User: The target is a putative flagellar FlbD family protein from Bacillota.

Target sequence: MIKLTKFNSQTNKKGEFVLNAEIIETIEETPDTVITLTNGKKFIVEEAMDEIVRRVMKYRRALHQF

Starting minibinder: SARRDLRGLVRVLTVAARPGYRVDARRVARAIDRVVGRVPPETELIEQSRGLLRRTARELRAASSPRRIKEIVRRALLRAKSHLRAVIEANQ

Predicted starting complex, target first:
């Protein structure tokens, strides 16, 4: 599980949420960061692509310790 | 019709991004607002796209130099193309 921030144009608050990293299919930053899930759902997050990759790798390392 | 409206915006921004083209920032900002006003927020992706495009229109209205306006237009073109592709792929 990784924490991300949804872009939300209707509020001034952070749209933090937790995403199952295993269901991420693609991440594309051109220029907005768009995540595509394995079920085809797409949404935009505020994090840069490189930061998301770092969080996914940290998640994967934690799994390998068990 | 988010696809149709975004495609129209891409055409406007393509012209505005041409080297040597003098950009009318208020006209481009109005075109963006027109797209945003016509597109119902049917999905989270579309709602997010509308918000980011509205931000672009505000940046254009606030820009004080032709160089800055051009930078905003070029970024906006990439944004609109990316959002259009995402909308097309999400409807499959």
């Amino acid at each position: 599980m990784i924490k991300l921030t949804k872009f939300n144009s209707q509020t001034n608050k952070k749209g933090e949420f937790v995403l199952n990293a295993e269901i991420i299919e693609t991440i594309e930053e051109t220029p907005d960061t768009v995540i595509t899930l394995t079920n085809g759902k797409k949404f935009i997050v505020e994090e840069a692509m490189d930061e998301i990759v770092r969080r996914v790798m940290k998640y994967r390392r934690a799994l390998h310790q068990f | 019709s988010a696809r149709r409206d975004l495609r129209g915006l891409v055409r406007v921004l393509t012209v505005a991004a041409r080297p040597g083209y003098r950009v009318d920032a208020r006209r481009v900002a109005r075109a963006i607002d027109r797209v945003v006003g016509r597109v119902p927020p049917e999905t989270e992706l579309i709602e997010q796209s509308r918000g980011l495009l509205r931000r672009t229109a505000r940046e254009l209205r606030a820009a004080s130099s032709p160089r800055r306006i051009k930078e905003i237009v070029r970024r906006a073109l990439l944004r609109a193309k990316s959002h259009l592709r995402a909308v097309i792929e999400a409807n499959q």

Model: All structures and binding outcomes here are computed predictions, not experimental measurements.

User: Binder L45, on helix 3, rests against target K42 and I44. Would L45→P likely compromise the binder's hold?

Model: Yes, the predicted hold weakens, and no reliable bound arrangement emerges. Proline lacks a backbone amide hydrogen and probably disturbs the helix.

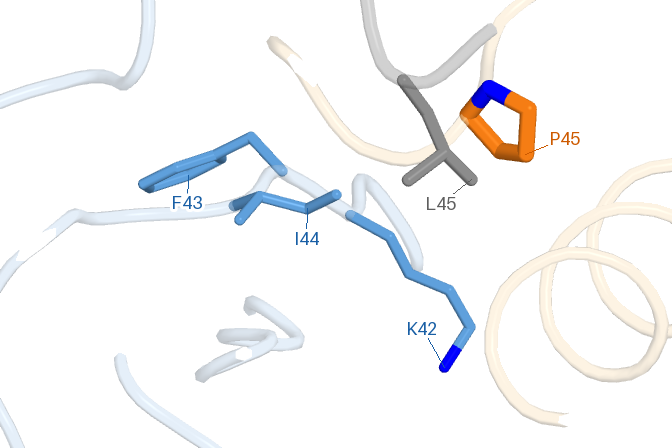
L45→P overlaid on the earlier pose, with the old side chain gray, the new one orange, and target K42, F43 and I44 blue. Each close-up shows one of several predicted models, with close polar atoms joined by dashes; the description keeps to bonds found in a majority of the models.

User: Is L45→Q, at that same leucine, something I'd regret ordering?

Model: No, predicted binding improves, making this the running best. Q45 still lies against target K42 and I44, while binder H83 loses its contacts with target D32 and I44. These contacts don't explain the gain.

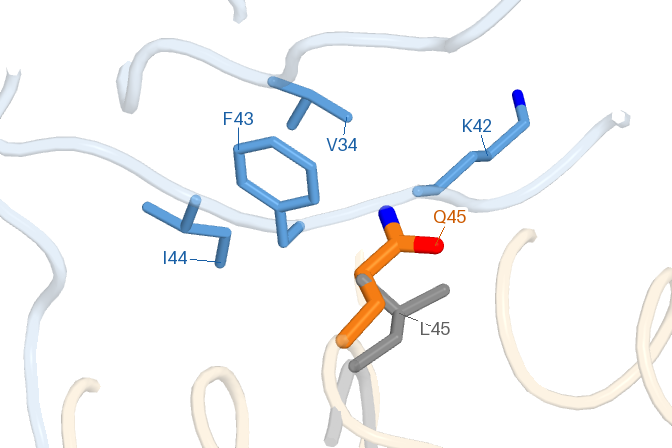
L45→Q beside target V34, K42, F43 and I44.

User: Binder E47 hydrogen-bonds to target S9 and Q10, G51 grazes target F7 and S9, and S82 on helix 4 hydrogen-bonds to target T30. Do E47→H, G51→I and S82→H together make a weaker binder?

Model: Yes, far weaker in the prediction, with no dependable placement. All three add bulk, so crowding is plausible, but none can be singled out.

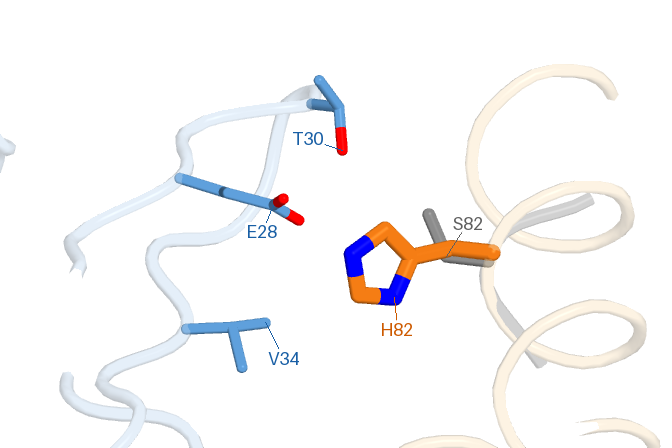
S82→H near target E28, T30 and V34.

User: Binder Q48, on helix 3, nestles against target F7 and I44 and hydrogen-bonds to their backbones. Would Q48→R loosen the hold?

Model: Yes, the expected loss is large, and the binder's position becomes uncertain. Glutamine's amide can both donate and accept hydrogen bonds at these target strands; the longer arginine side chain only donates and probably fits poorly.

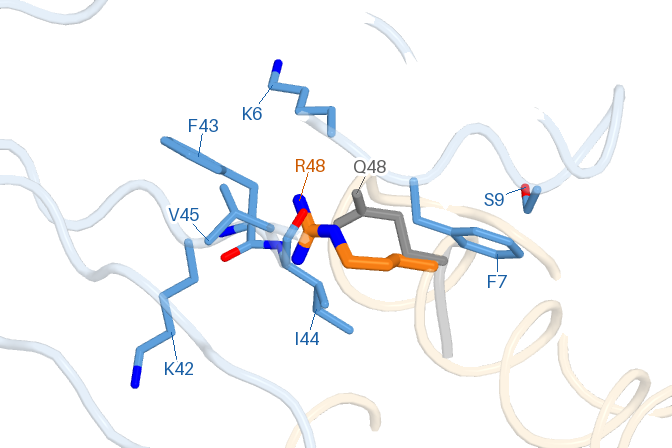
Q48→R overlaid on the earlier pose, near target F7, F43 and I44.

User: On helix 3, binder E44 forms a salt bridge with target K6 and touches target F43, while R55 contacts target F7 and N12. Would I regret combining E44→D and R55→G with Q48→L?

Model: Probably; predicted binding is much worse, with no convincing complex. Leucine cannot make glutamine's side-chain hydrogen bonds, though the other substitutions may also contribute.

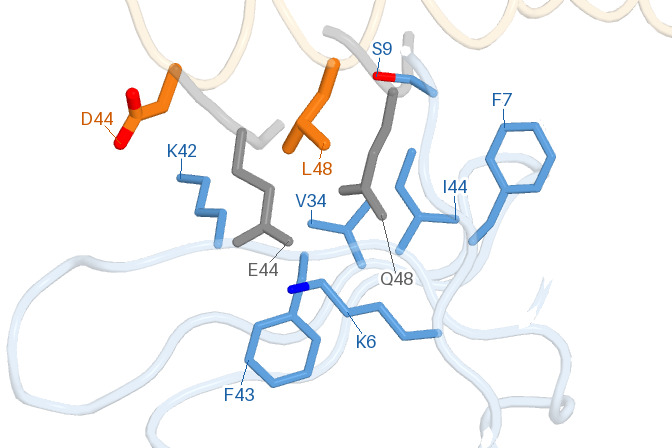
Q48→L and E44→D near target K6, F7, F43 and I44.

User: I wonder whether E44→A, E47→Q and Q48→E, at those same helix 3 contacts, weaken binding together.

Model: Yes, modelled binding falls sharply, and the docking is unresolved. Alanine cannot form the salt bridge, and glutamate lacks the amide's hydrogen-bond donor. Either could matter, but this variant doesn't separate them.

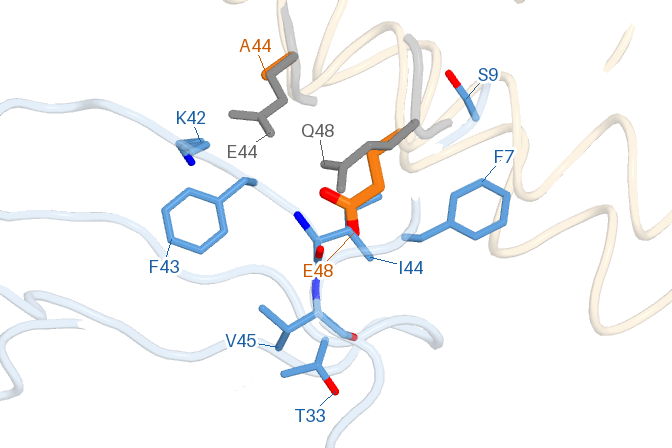
Q48→E and E44→A overlaid on the earlier pose, near target F7, F43 and I44.

User: Binder A86, on helix 4, has no consistent target contact. Would A86→W compromise the hold?

Model: Yes, it is predicted to. W86 reaches target V34 and I44, but binder E44, Q45 and R55 lose contact with target F43, I44 and N12, respectively. The large ring may nudge helix 3 out of place.

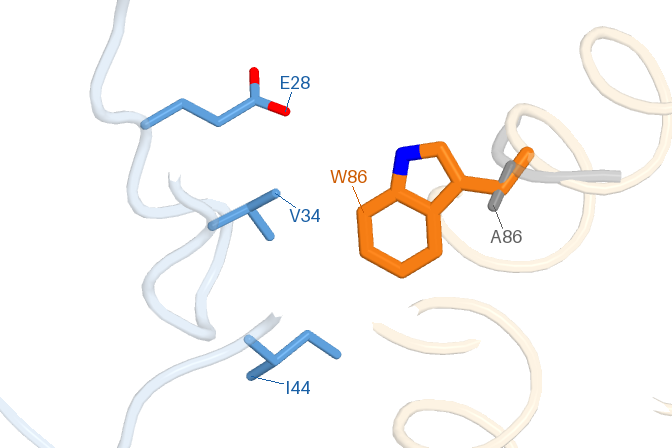
A86→W beside target E28, V34 and I44.

User: In the running best, binder H83 on helix 4 also lacks a lasting contact. Is H83→L an order I'd regret?

Model: No, computed binding improves, and this variant, retaining Q45, becomes the running best. L83 has no regular target partner either, and binder Q45 loses target I44. Leucine may stabilize the helix, but the contacts offer no explanation.

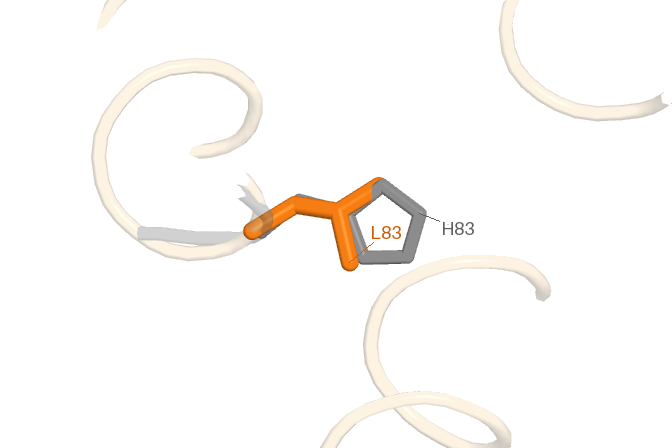
H83→L, with no target residue close enough to draw.

User: Binder E47 now hydrogen-bonds through its backbone to target S9. Does E47→S make a weaker binder?

Model: Not weaker, just about equivalent in the prediction, so the running best keeps E47. Serine also hydrogen-bonds to target S9, suggesting the negative charge is dispensable.

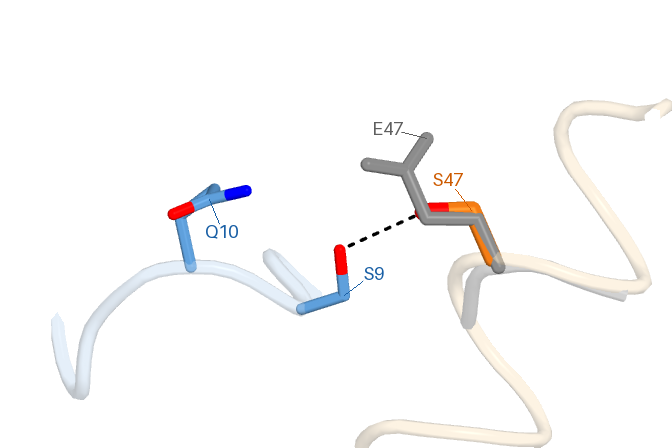
E47→S beside target S9 and Q10.

User: Binder E44 still touches target F43 and pairs with target K6. Would E44→L weaken the grip?

Model: Yes, the modelled grip is weaker. Leucine keeps the contact with target F43 but loses target K6, so the charge pairing appears to be useful.

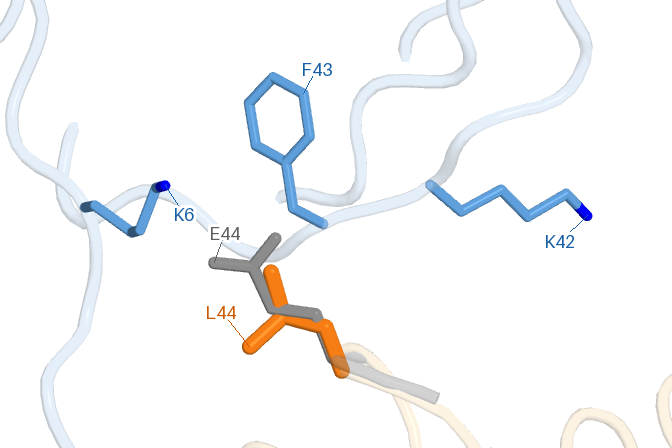
E44→L beside target K6, K42 and F43.

User: Binder S82 hydrogen-bonds to the backbone of target T30. Would I regret ordering S82→L?

Model: Probably; expected binding is far worse, without a trustworthy bound structure. Leucine removes the hydroxyl and adds bulk, probably too much so close to this target loop.

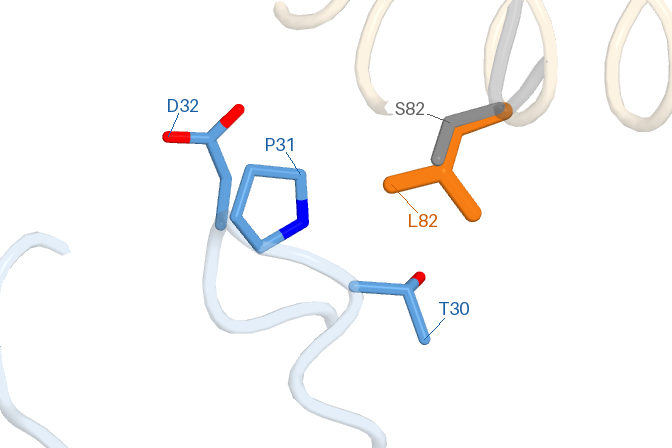
S82→L overlaid on the earlier pose, near target T30, P31 and D32.

User: Binder L78, on helix 4, leans on target P31. Could you tell me whether L78→I weakens binding?

Model: Yes, greatly, according to the prediction, although I78 still touches target P31. Binder L52 loses target D32 and I44, and binder R55 loses target F7. Meanwhile, binder Q45, E47 and R85 gain contacts with target I44, S9 and T30, respectively. Isoleucine branches nearer the backbone and may shift the helices, though the contacts don't clearly explain so large a drop.

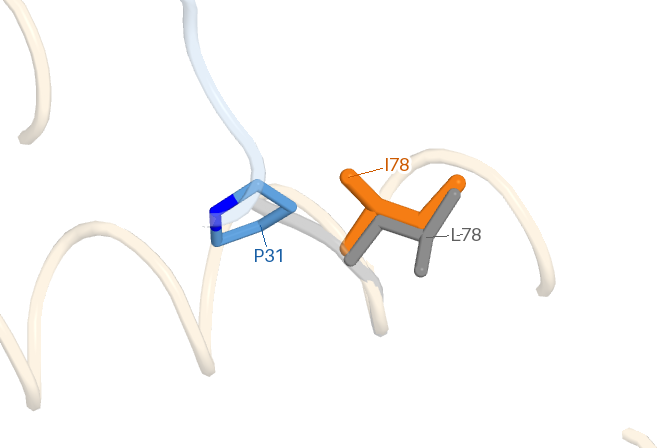
L78→I beside target P31, with the old binder overlaid on the new pose.

User: Binder R79, on helix 4, lies against target P31 and forms a salt bridge with target D32. Would R79→F compromise the hold?

Model: Yes, the predicted hold suffers badly, and no clear binding mode remains. Phenylalanine cannot pair with the aspartate's charge, which probably helps anchor this helix.

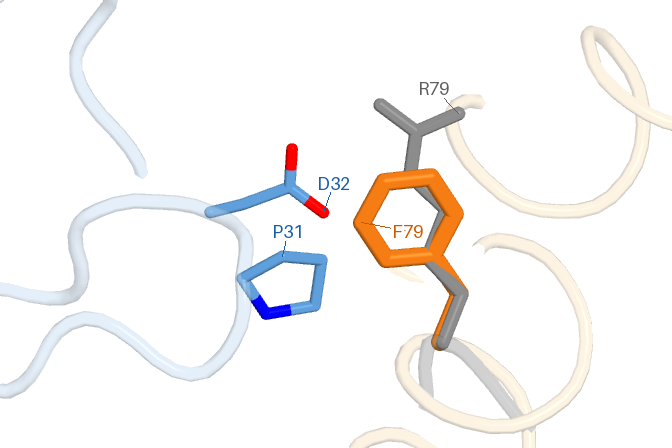
R79→F overlaid on the earlier pose, near target P31 and D32.

User: Binder Q45 now touches target K42, E47 bonds to target S9, and R55 rests on target F7. Would I regret ordering Q45→L, E47→D and R55→Q together?

Model: No, predicted binding improves, giving a new running best. L45 contacts target V34, K42, F43 and I44. D47 keeps the backbone hydrogen bond to target S9 and adds one from its side chain, while Q55 makes no persistent contact.

Broader nonpolar packing and the added bond may help, but no substitution is isolated. Glutamine outperforms leucine at position 45 in the starting design, so that preference may depend on the surrounding sequence.

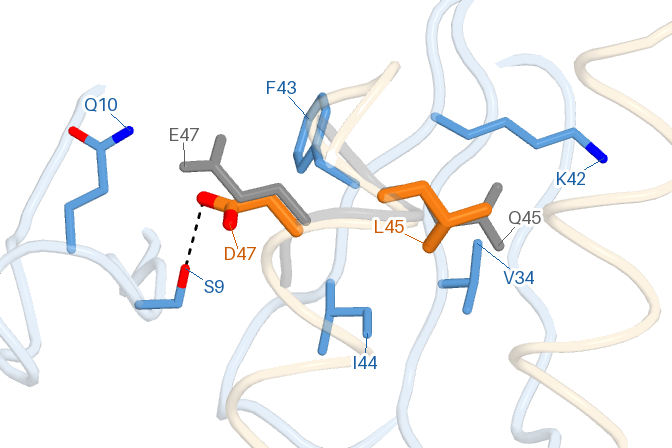
Q45→L and E47→D near target S9, V34, K42, F43 and I44.

User: Binder L52, on helix 3, sits against target D32 and I44. I wonder whether L52→A makes a weaker binder.

Model: Not weaker; computed binding is about the same, and the running best keeps L52. Alanine only brushes target D32, suggesting that leucine's packing here adds little.

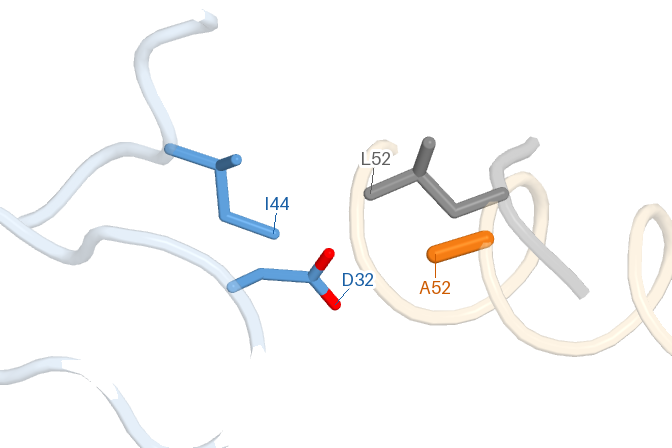
L52→A beside target D32 and I44.

User: Binder Q48 still bonds to the backbones of target F7 and I44, and touches target F43 and I44. Would Q48→A compromise the hold?

Model: Yes, the predicted loss is large. A48 touches target I44, but the hydrogen bonds vanish and binder L45 loses target F43. The amide probably positions helix 3, consistent with every variant that replaces it.

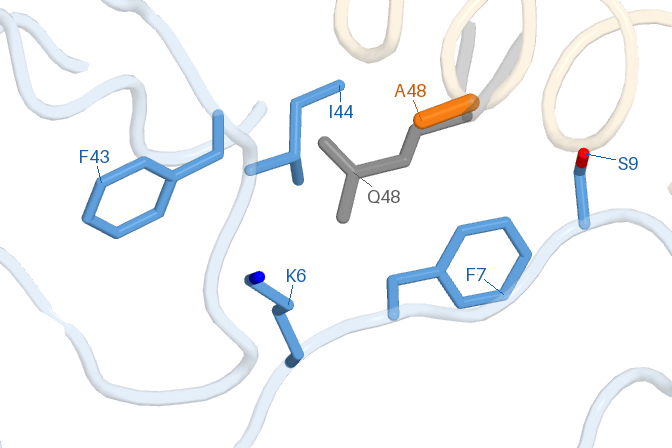
Q48→A near target F7, F43 and I44.

User: Which design is best overall?

Model: The one carrying E47→D, R55→Q and H83→L, with position 45 back to leucine. Its predicted binding is far better than the starting design's, and its interface is modelled with confidence.

Final sequence: SARRDLRGLVRVLTVAARPGYRVDARRVARAIDRVVGRVPPETELIDQSRGLLRQTARELRAASSPRRIKEIVRRALLRAKSLLRAVIEANQ

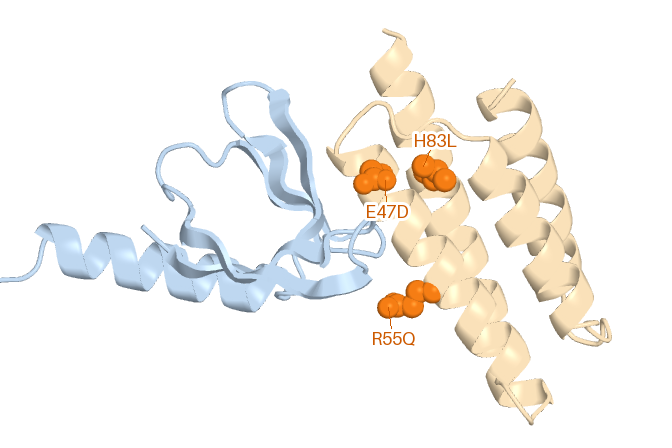
The final complex, with the target pale blue, the binder pale orange, and side chains that differ from the start as orange spheres.

User: What does this target want from a binder?

Model: On helix 3, the predictions favor glutamine at 48 to bond with the backbones of target F7 and I44, and glutamate at 44 to pair with target K6. Position 45 takes leucine or glutamine against target K42, and 47 accepts aspartate, glutamate or serine beside target S9. Large side chains at 52 and a target contact from 55 seem optional.

On helix 4, they favor leucine at 78 against target P31, arginine at 79 opposite target D32, and a small hydrogen-bonding serine at 82 by target T30. Leucine is preferred to histidine at 83 despite making no regular contact. Binder E89 pairs with target K42, though no variant tests it.

The predictions argue against replacing binder Q48, removing the charges at 44 or 79, placing proline at 45 or isoleucine at 78, and adding bulky side chains at 82 or 86.